A binder for this site on human protocadherin gamma-A9 faces a problem of mixed chemistry. The strands of the cadherin domain expose valine and leucine side chains among arginines, lysines and acidic residues. Covering nonpolar surface is generally favorable, but stripping water from the charges beside it is costly unless they find new partners.

The target sequence is: SQIRYSVPEETEKGYIVGNISKDLALEPRELAERRVRIVSRGRTQLFSLNPRSGTLVTAGRIDREELCAQSPRCLVNFKVLVEDRVKLYGIEIEVTDINDSAPKF

The binder is a 73-residue helical minibinder that starts as: NYEEYEKYLMKNEGVIEEIIAEADKNDDEELSDLGFLLLDYIRNKKKGLKVENLPESEMEKGVKIIEEYIASQ

Every structure here is a model, and computation rather than experiment decides whether a change strengthens binding, weakens it or leaves it alone. Each round makes one change to the parent sequence, meaning the best design so far, and is judged against it.

Round 1 makes the change E29→V in the binder's second helix, and computed binding goes down sharply. E29 only grazes target S1, yet the valine variant cannot be placed on the target with confidence. So slight a contact does not explain the result. Losing a negative charge near a basic surface may matter, as may valine's low helix propensity.

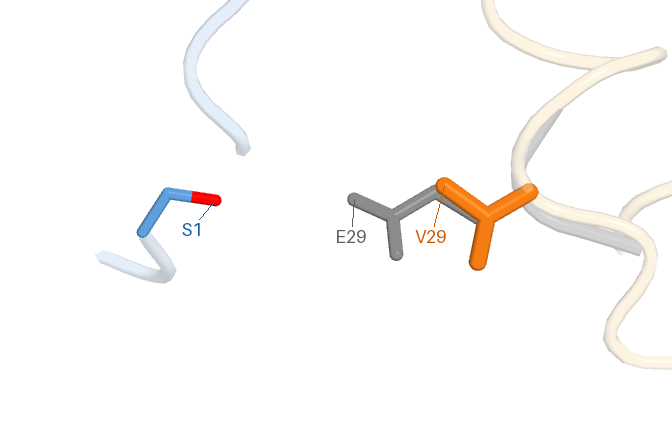
E29→V is overlaid on the parent pose near target S1, with the old side chain gray, the new one orange and the target residue blue. In every panel, a dashed line is a polar contact in that particular model; some don't hold up in repeat predictions, and the text doesn't count them.

Round 2 tries S32→W, also in helix 2, which is predicted to impair binding. The serine has no consistent partner, whereas the tryptophan lies against target V39 and R41. The binder shifts, however: its I20 loses target R41, and its F36 loses target S40 and R41. The bulky ring seems to gain its contacts at the expense of existing ones.

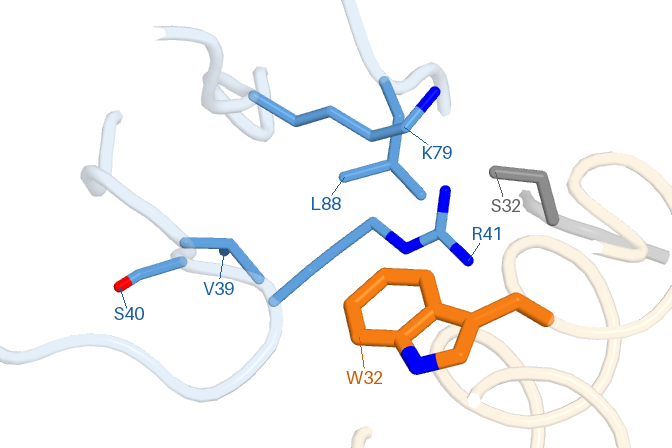
S32→W is shown with target V39, S40, R41, K79 and L88.

In round 3, N44→D is far inferior by the score. N44, on helix 2, hydrogen bonds to target R34, and with aspartate no reliable pose emerges. An acid might look like a natural partner for arginine, so that contact alone does not account for the loss. One possibility is that the position needs the amide's ability to donate a hydrogen bond.

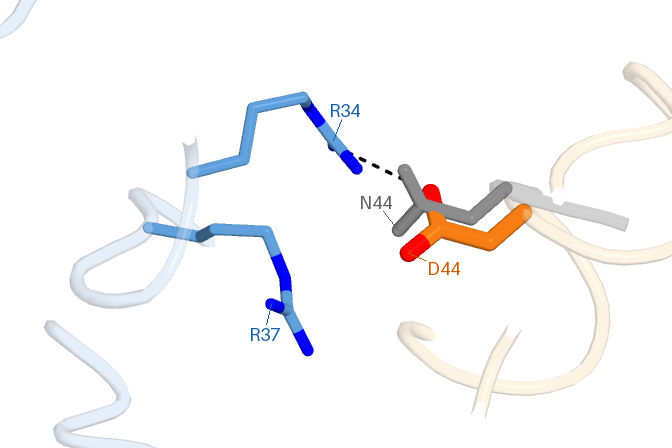
N44→D appears beside target R34 and R37.

Round 4 introduces R43→M, which is predicted to be harmful. The binder's R43 reaches from helix 2 to hydrogen bond with the backbone of target S40. Methionine is long and flexible but has no equivalent donor, and it makes no lasting contact. Binder P55 now meets target V86, apparently too little to compensate.

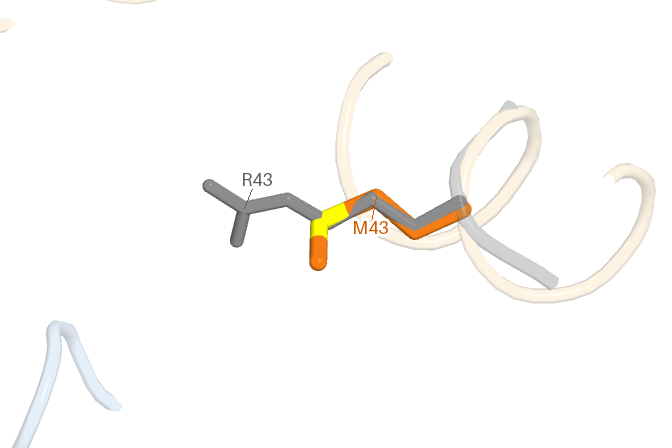
R43→M is shown with the old binder superimposed on the new pose.

With D40→G in round 5, computed binding drops steeply. In the parent sequence, this helix 2 aspartate forms a salt bridge with target R37 and rests against target V39. The glycine variant has no dependable placement. Removing the side chain offers nothing in exchange for those contacts, and glycine probably loosens the helix too.

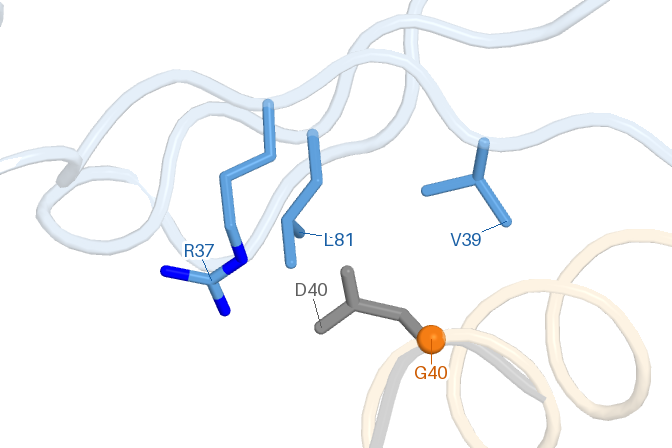
D40→G is laid onto the parent pose among target R37, V39 and L81.

Round 6 moves to helix 1 with I20→D, which is predicted to impair binding severely. I20 leans on target R41, and the aspartate variant yields no convincing complex. Arginine has a hydrocarbon stem as well as a charged tip, so a nonpolar neighbor can suit it. Aspartate may give up that packing while also disturbing the binder's own fold.

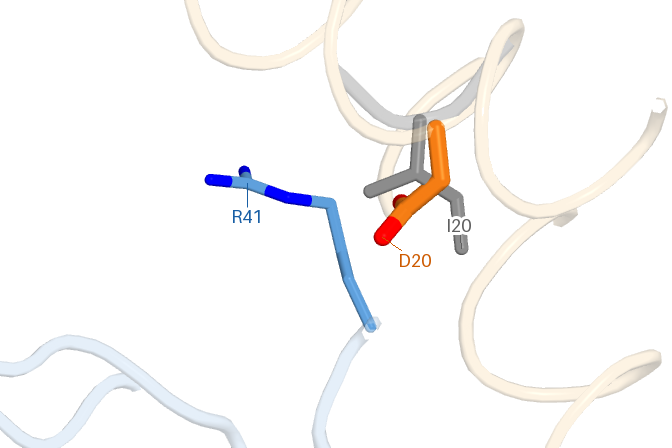
I20→D is overlaid on the parent pose next to target R41.

The change in round 7, L39→Q, is predicted to be very harmful. L39 on helix 2 also lies against target R41, and with glutamine the binding mode becomes uncertain. The two side chains are similar in size, which suggests that the loss of hydrophobic character is the trouble.

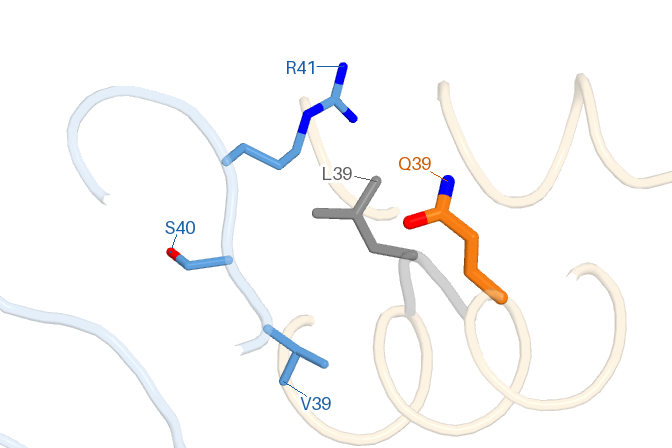
L39→Q is shown with target V39, S40 and R41.

Round 8 tests R43→L, and the variant is much inferior by the score. Leucine cannot reproduce the arginine's hydrogen bond to the target S40 backbone, and no trustworthy pose is found. As with methionine, a nonpolar side chain appears to be a poor substitute.

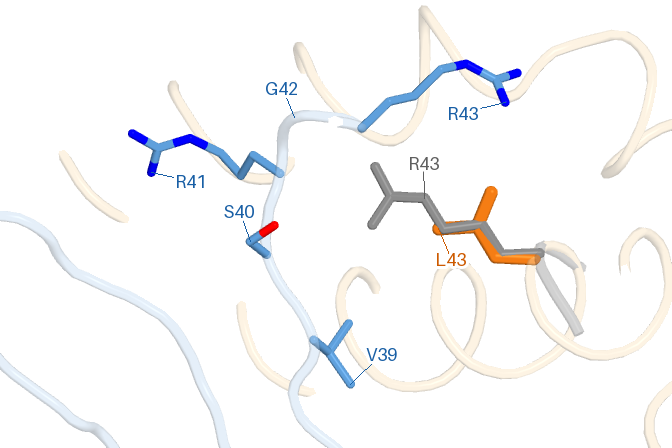
Binder R43→L is laid onto the parent pose beside the target stretch from V39 to R43.

In round 9, L49→K is predicted to be harmless, though it brings no clear gain and is not kept. L49 sits in a binder loop and only brushes target R34, while the lysine has no regular partner. A position at the fringe of the interface plausibly has little to lose.

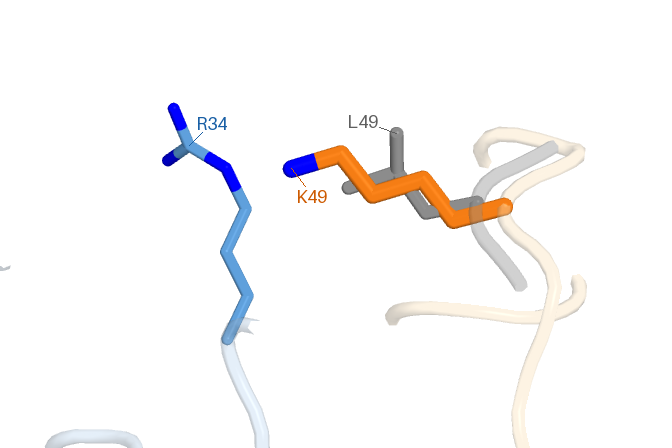
L49→K appears near target R34.

Round 10 makes the change R43→K, and computed binding goes far down. The charge is preserved, but the parent's pose, with its hydrogen bond to the target S40 backbone, gives way to an unreliable one. Taken with methionine and leucine, this suggests that the position depends on arginine's reach and flat array of donors, which positive charge alone cannot replace.

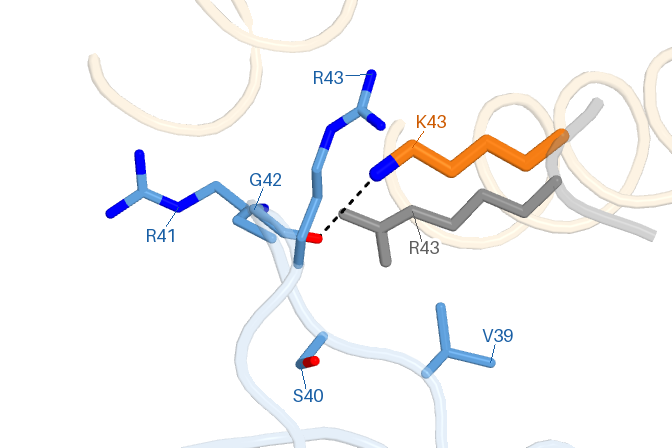
Binder R43→K is shown with the target stretch from V39 to R43.

Round 11 brings D33→E, which is predicted to be strongly harmful. From helix 2, D33 forms a salt bridge with target K79 and touches target L88. Glutamate carries the same charge one methylene farther out, yet the variant has no well-defined placement. The spacing here may suit only the shorter acid.

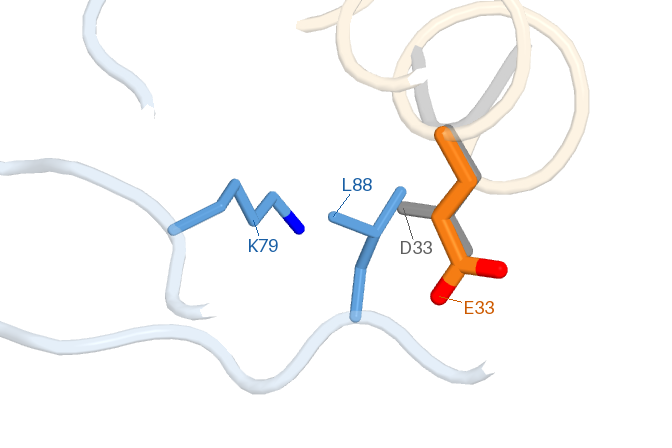
D33→E is overlaid on the parent pose with target K79 and L88.

In round 12, L37→V is predicted to impair binding greatly. L37 makes a hydrophobic contact from helix 2 to target L81, and the valine variant does not settle into a credible complex. Valine is shorter and branches close to the backbone, so it probably fails to reach as far across the interface.

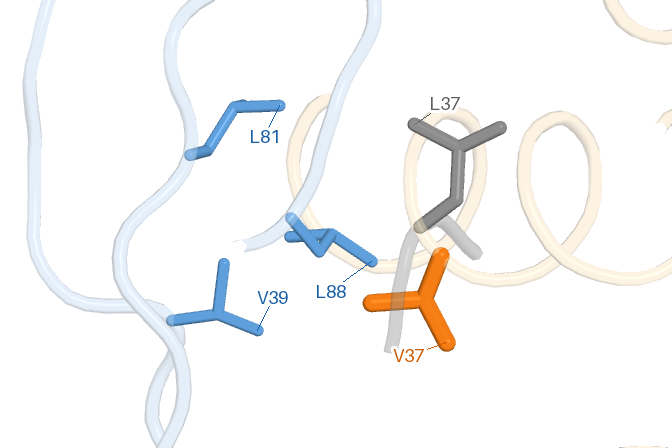
L37→V is shown with target V39, L81 and L88.

Round 13 tries K46→R, which is superior by the score. Neither side chain at this helix 2 position holds a steady contact with the target, so the contacts leave the gain unexplained. Arginine's somewhat higher helix propensity could contribute. The change is carried forward into the parent sequence.

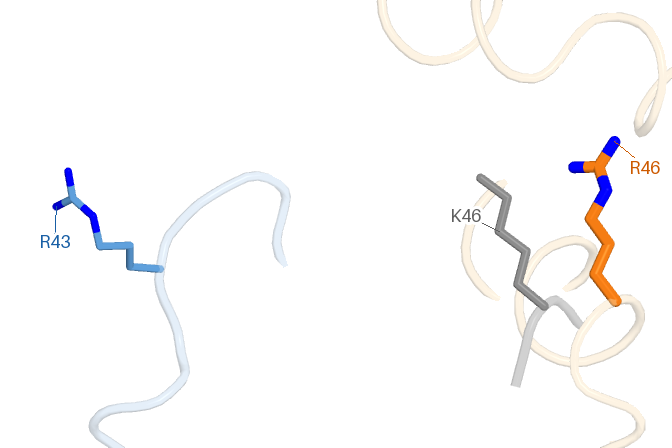
K46→R appears near target R43.

Round 14 applies S32→W to the parent sequence that now contains R46, and computed binding goes down by a wide margin. Tryptophan again meets target V39 and R41 where serine had no stable contact, and the pose again moves. Binder L37 picks up target L88, but binder I20 loses target R41, and binder F36 loses target S40 and R41. Two similar results suggest that the ring is too bulky for this position.

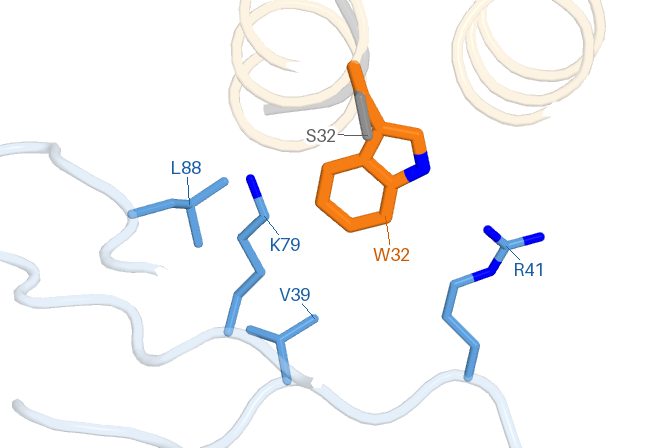
S32→W is shown among target V39, R41, K79 and L88.

Round 15 introduces D40→V, which is predicted to improve binding. The aspartate's salt bridge to target R37 and contact with target V39 are replaced by valine packing against target L81 and V86, and the binder repositions. Its F36 gains target L81 and its L37 gains target K87 and L88, while its I20 leaves target R41 and its F36 leaves target S40 and R41.

These same contacts were lost with S32→W, so losing them need not be decisive. Here the likely compensation is a more continuous hydrophobic face against the target's strands, something glycine at position 40 could not supply. V40 joins R46 in the parent sequence.

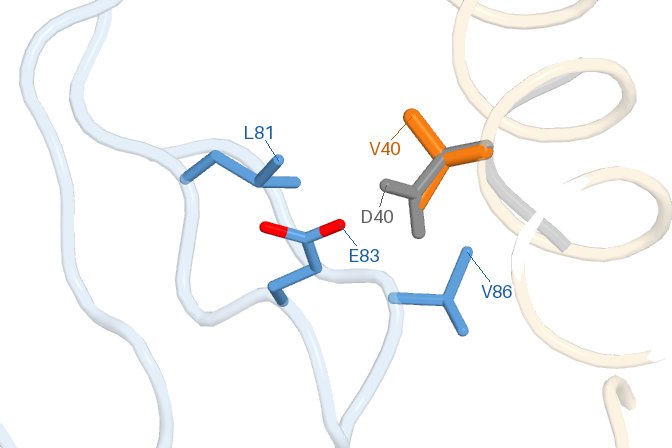
D40→V is shown by target L81, E83 and V86, with the old binder superimposed on the new pose.

With L37→R in round 16, computed binding is essentially unchanged. Binder L37 now lies along target V86, K87 and L88. Arginine keeps the L88 contact and hydrogen bonds to the V86 backbone, which may offset the packing it gives up. Its long stem could provide the reach that valine lacked, although valine was tested in the earlier pose. The parent sequence keeps leucine.

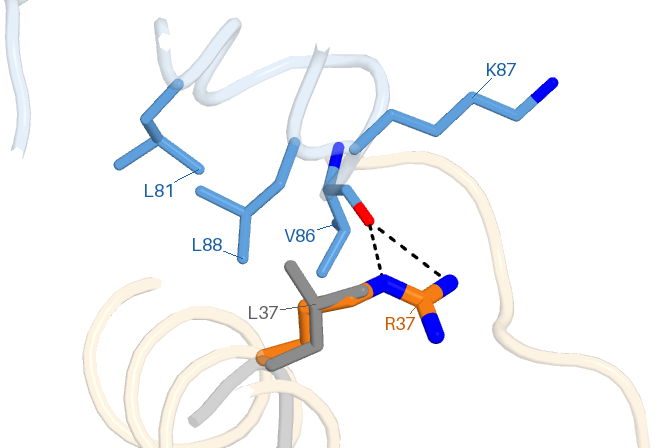
L37→R appears with target L81, V86, K87 and L88.

Round 17 tests L54→M, which is about level by the score. Both side chains at this binder loop position touch target V86, although with methionine the binder's V40 loses its own contact with that residue. Either nonpolar side chain seems adequate, and the change is not adopted.

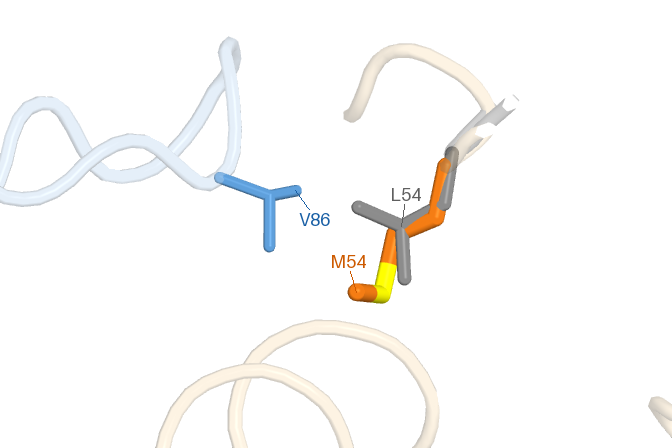
L54→M is shown beside target V86.

The best design overall carries K46→R and D40→V, is far superior to the start by the score, and has a confidently predicted interface. Its sequence is: NYEEYEKYLMKNEGVIEEIIAEADKNDDEELSDLGFLLLVYIRNKRKGLKVENLPESEMEKGVKIIEEYIASQ

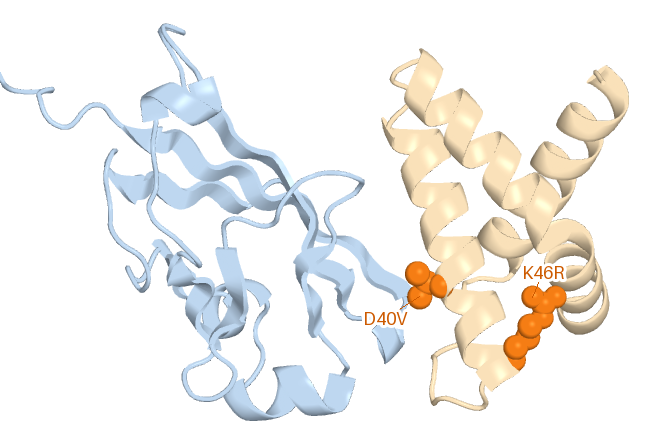
The whole final complex shows the target in pale blue and the binder in pale orange, with the changed side chains V40 and R46 as orange spheres.

For this target, the predictions favor a helix with a hydrophobic center and polar partners on either side. Binder F36, L37 and V40 cover the patch formed by target V39, L81, V86 and L88, with binder Y41 and L54 also resting on target V86. Position 40 does best with valine among the residues tried. Position 37 appears to need reach, from leucine or arginine, and position 54 accepts leucine or methionine.

On one side of the patch, binder acids D24, E29 and D33 pair with target R41 and K79, and the small binder S32 hydrogen bonds to target R41. On the other, binder N44 hydrogen bonds to target R35 and E83, while binder E52 forms a salt bridge with target R85 and a backbone hydrogen bond with target D84. Arginine is favored at binder position 46, without an evident partner.

The predictions argue against tryptophan at binder position 32, glycine at 40, valine at 29 or 37, and the polar replacements tried for I20 and L39. They also disfavor every tested replacement for binder R43, along with the seemingly mild D33→E and N44→D. All of these were judged before V40 shifted the pose, so they apply with less certainty to the final arrangement.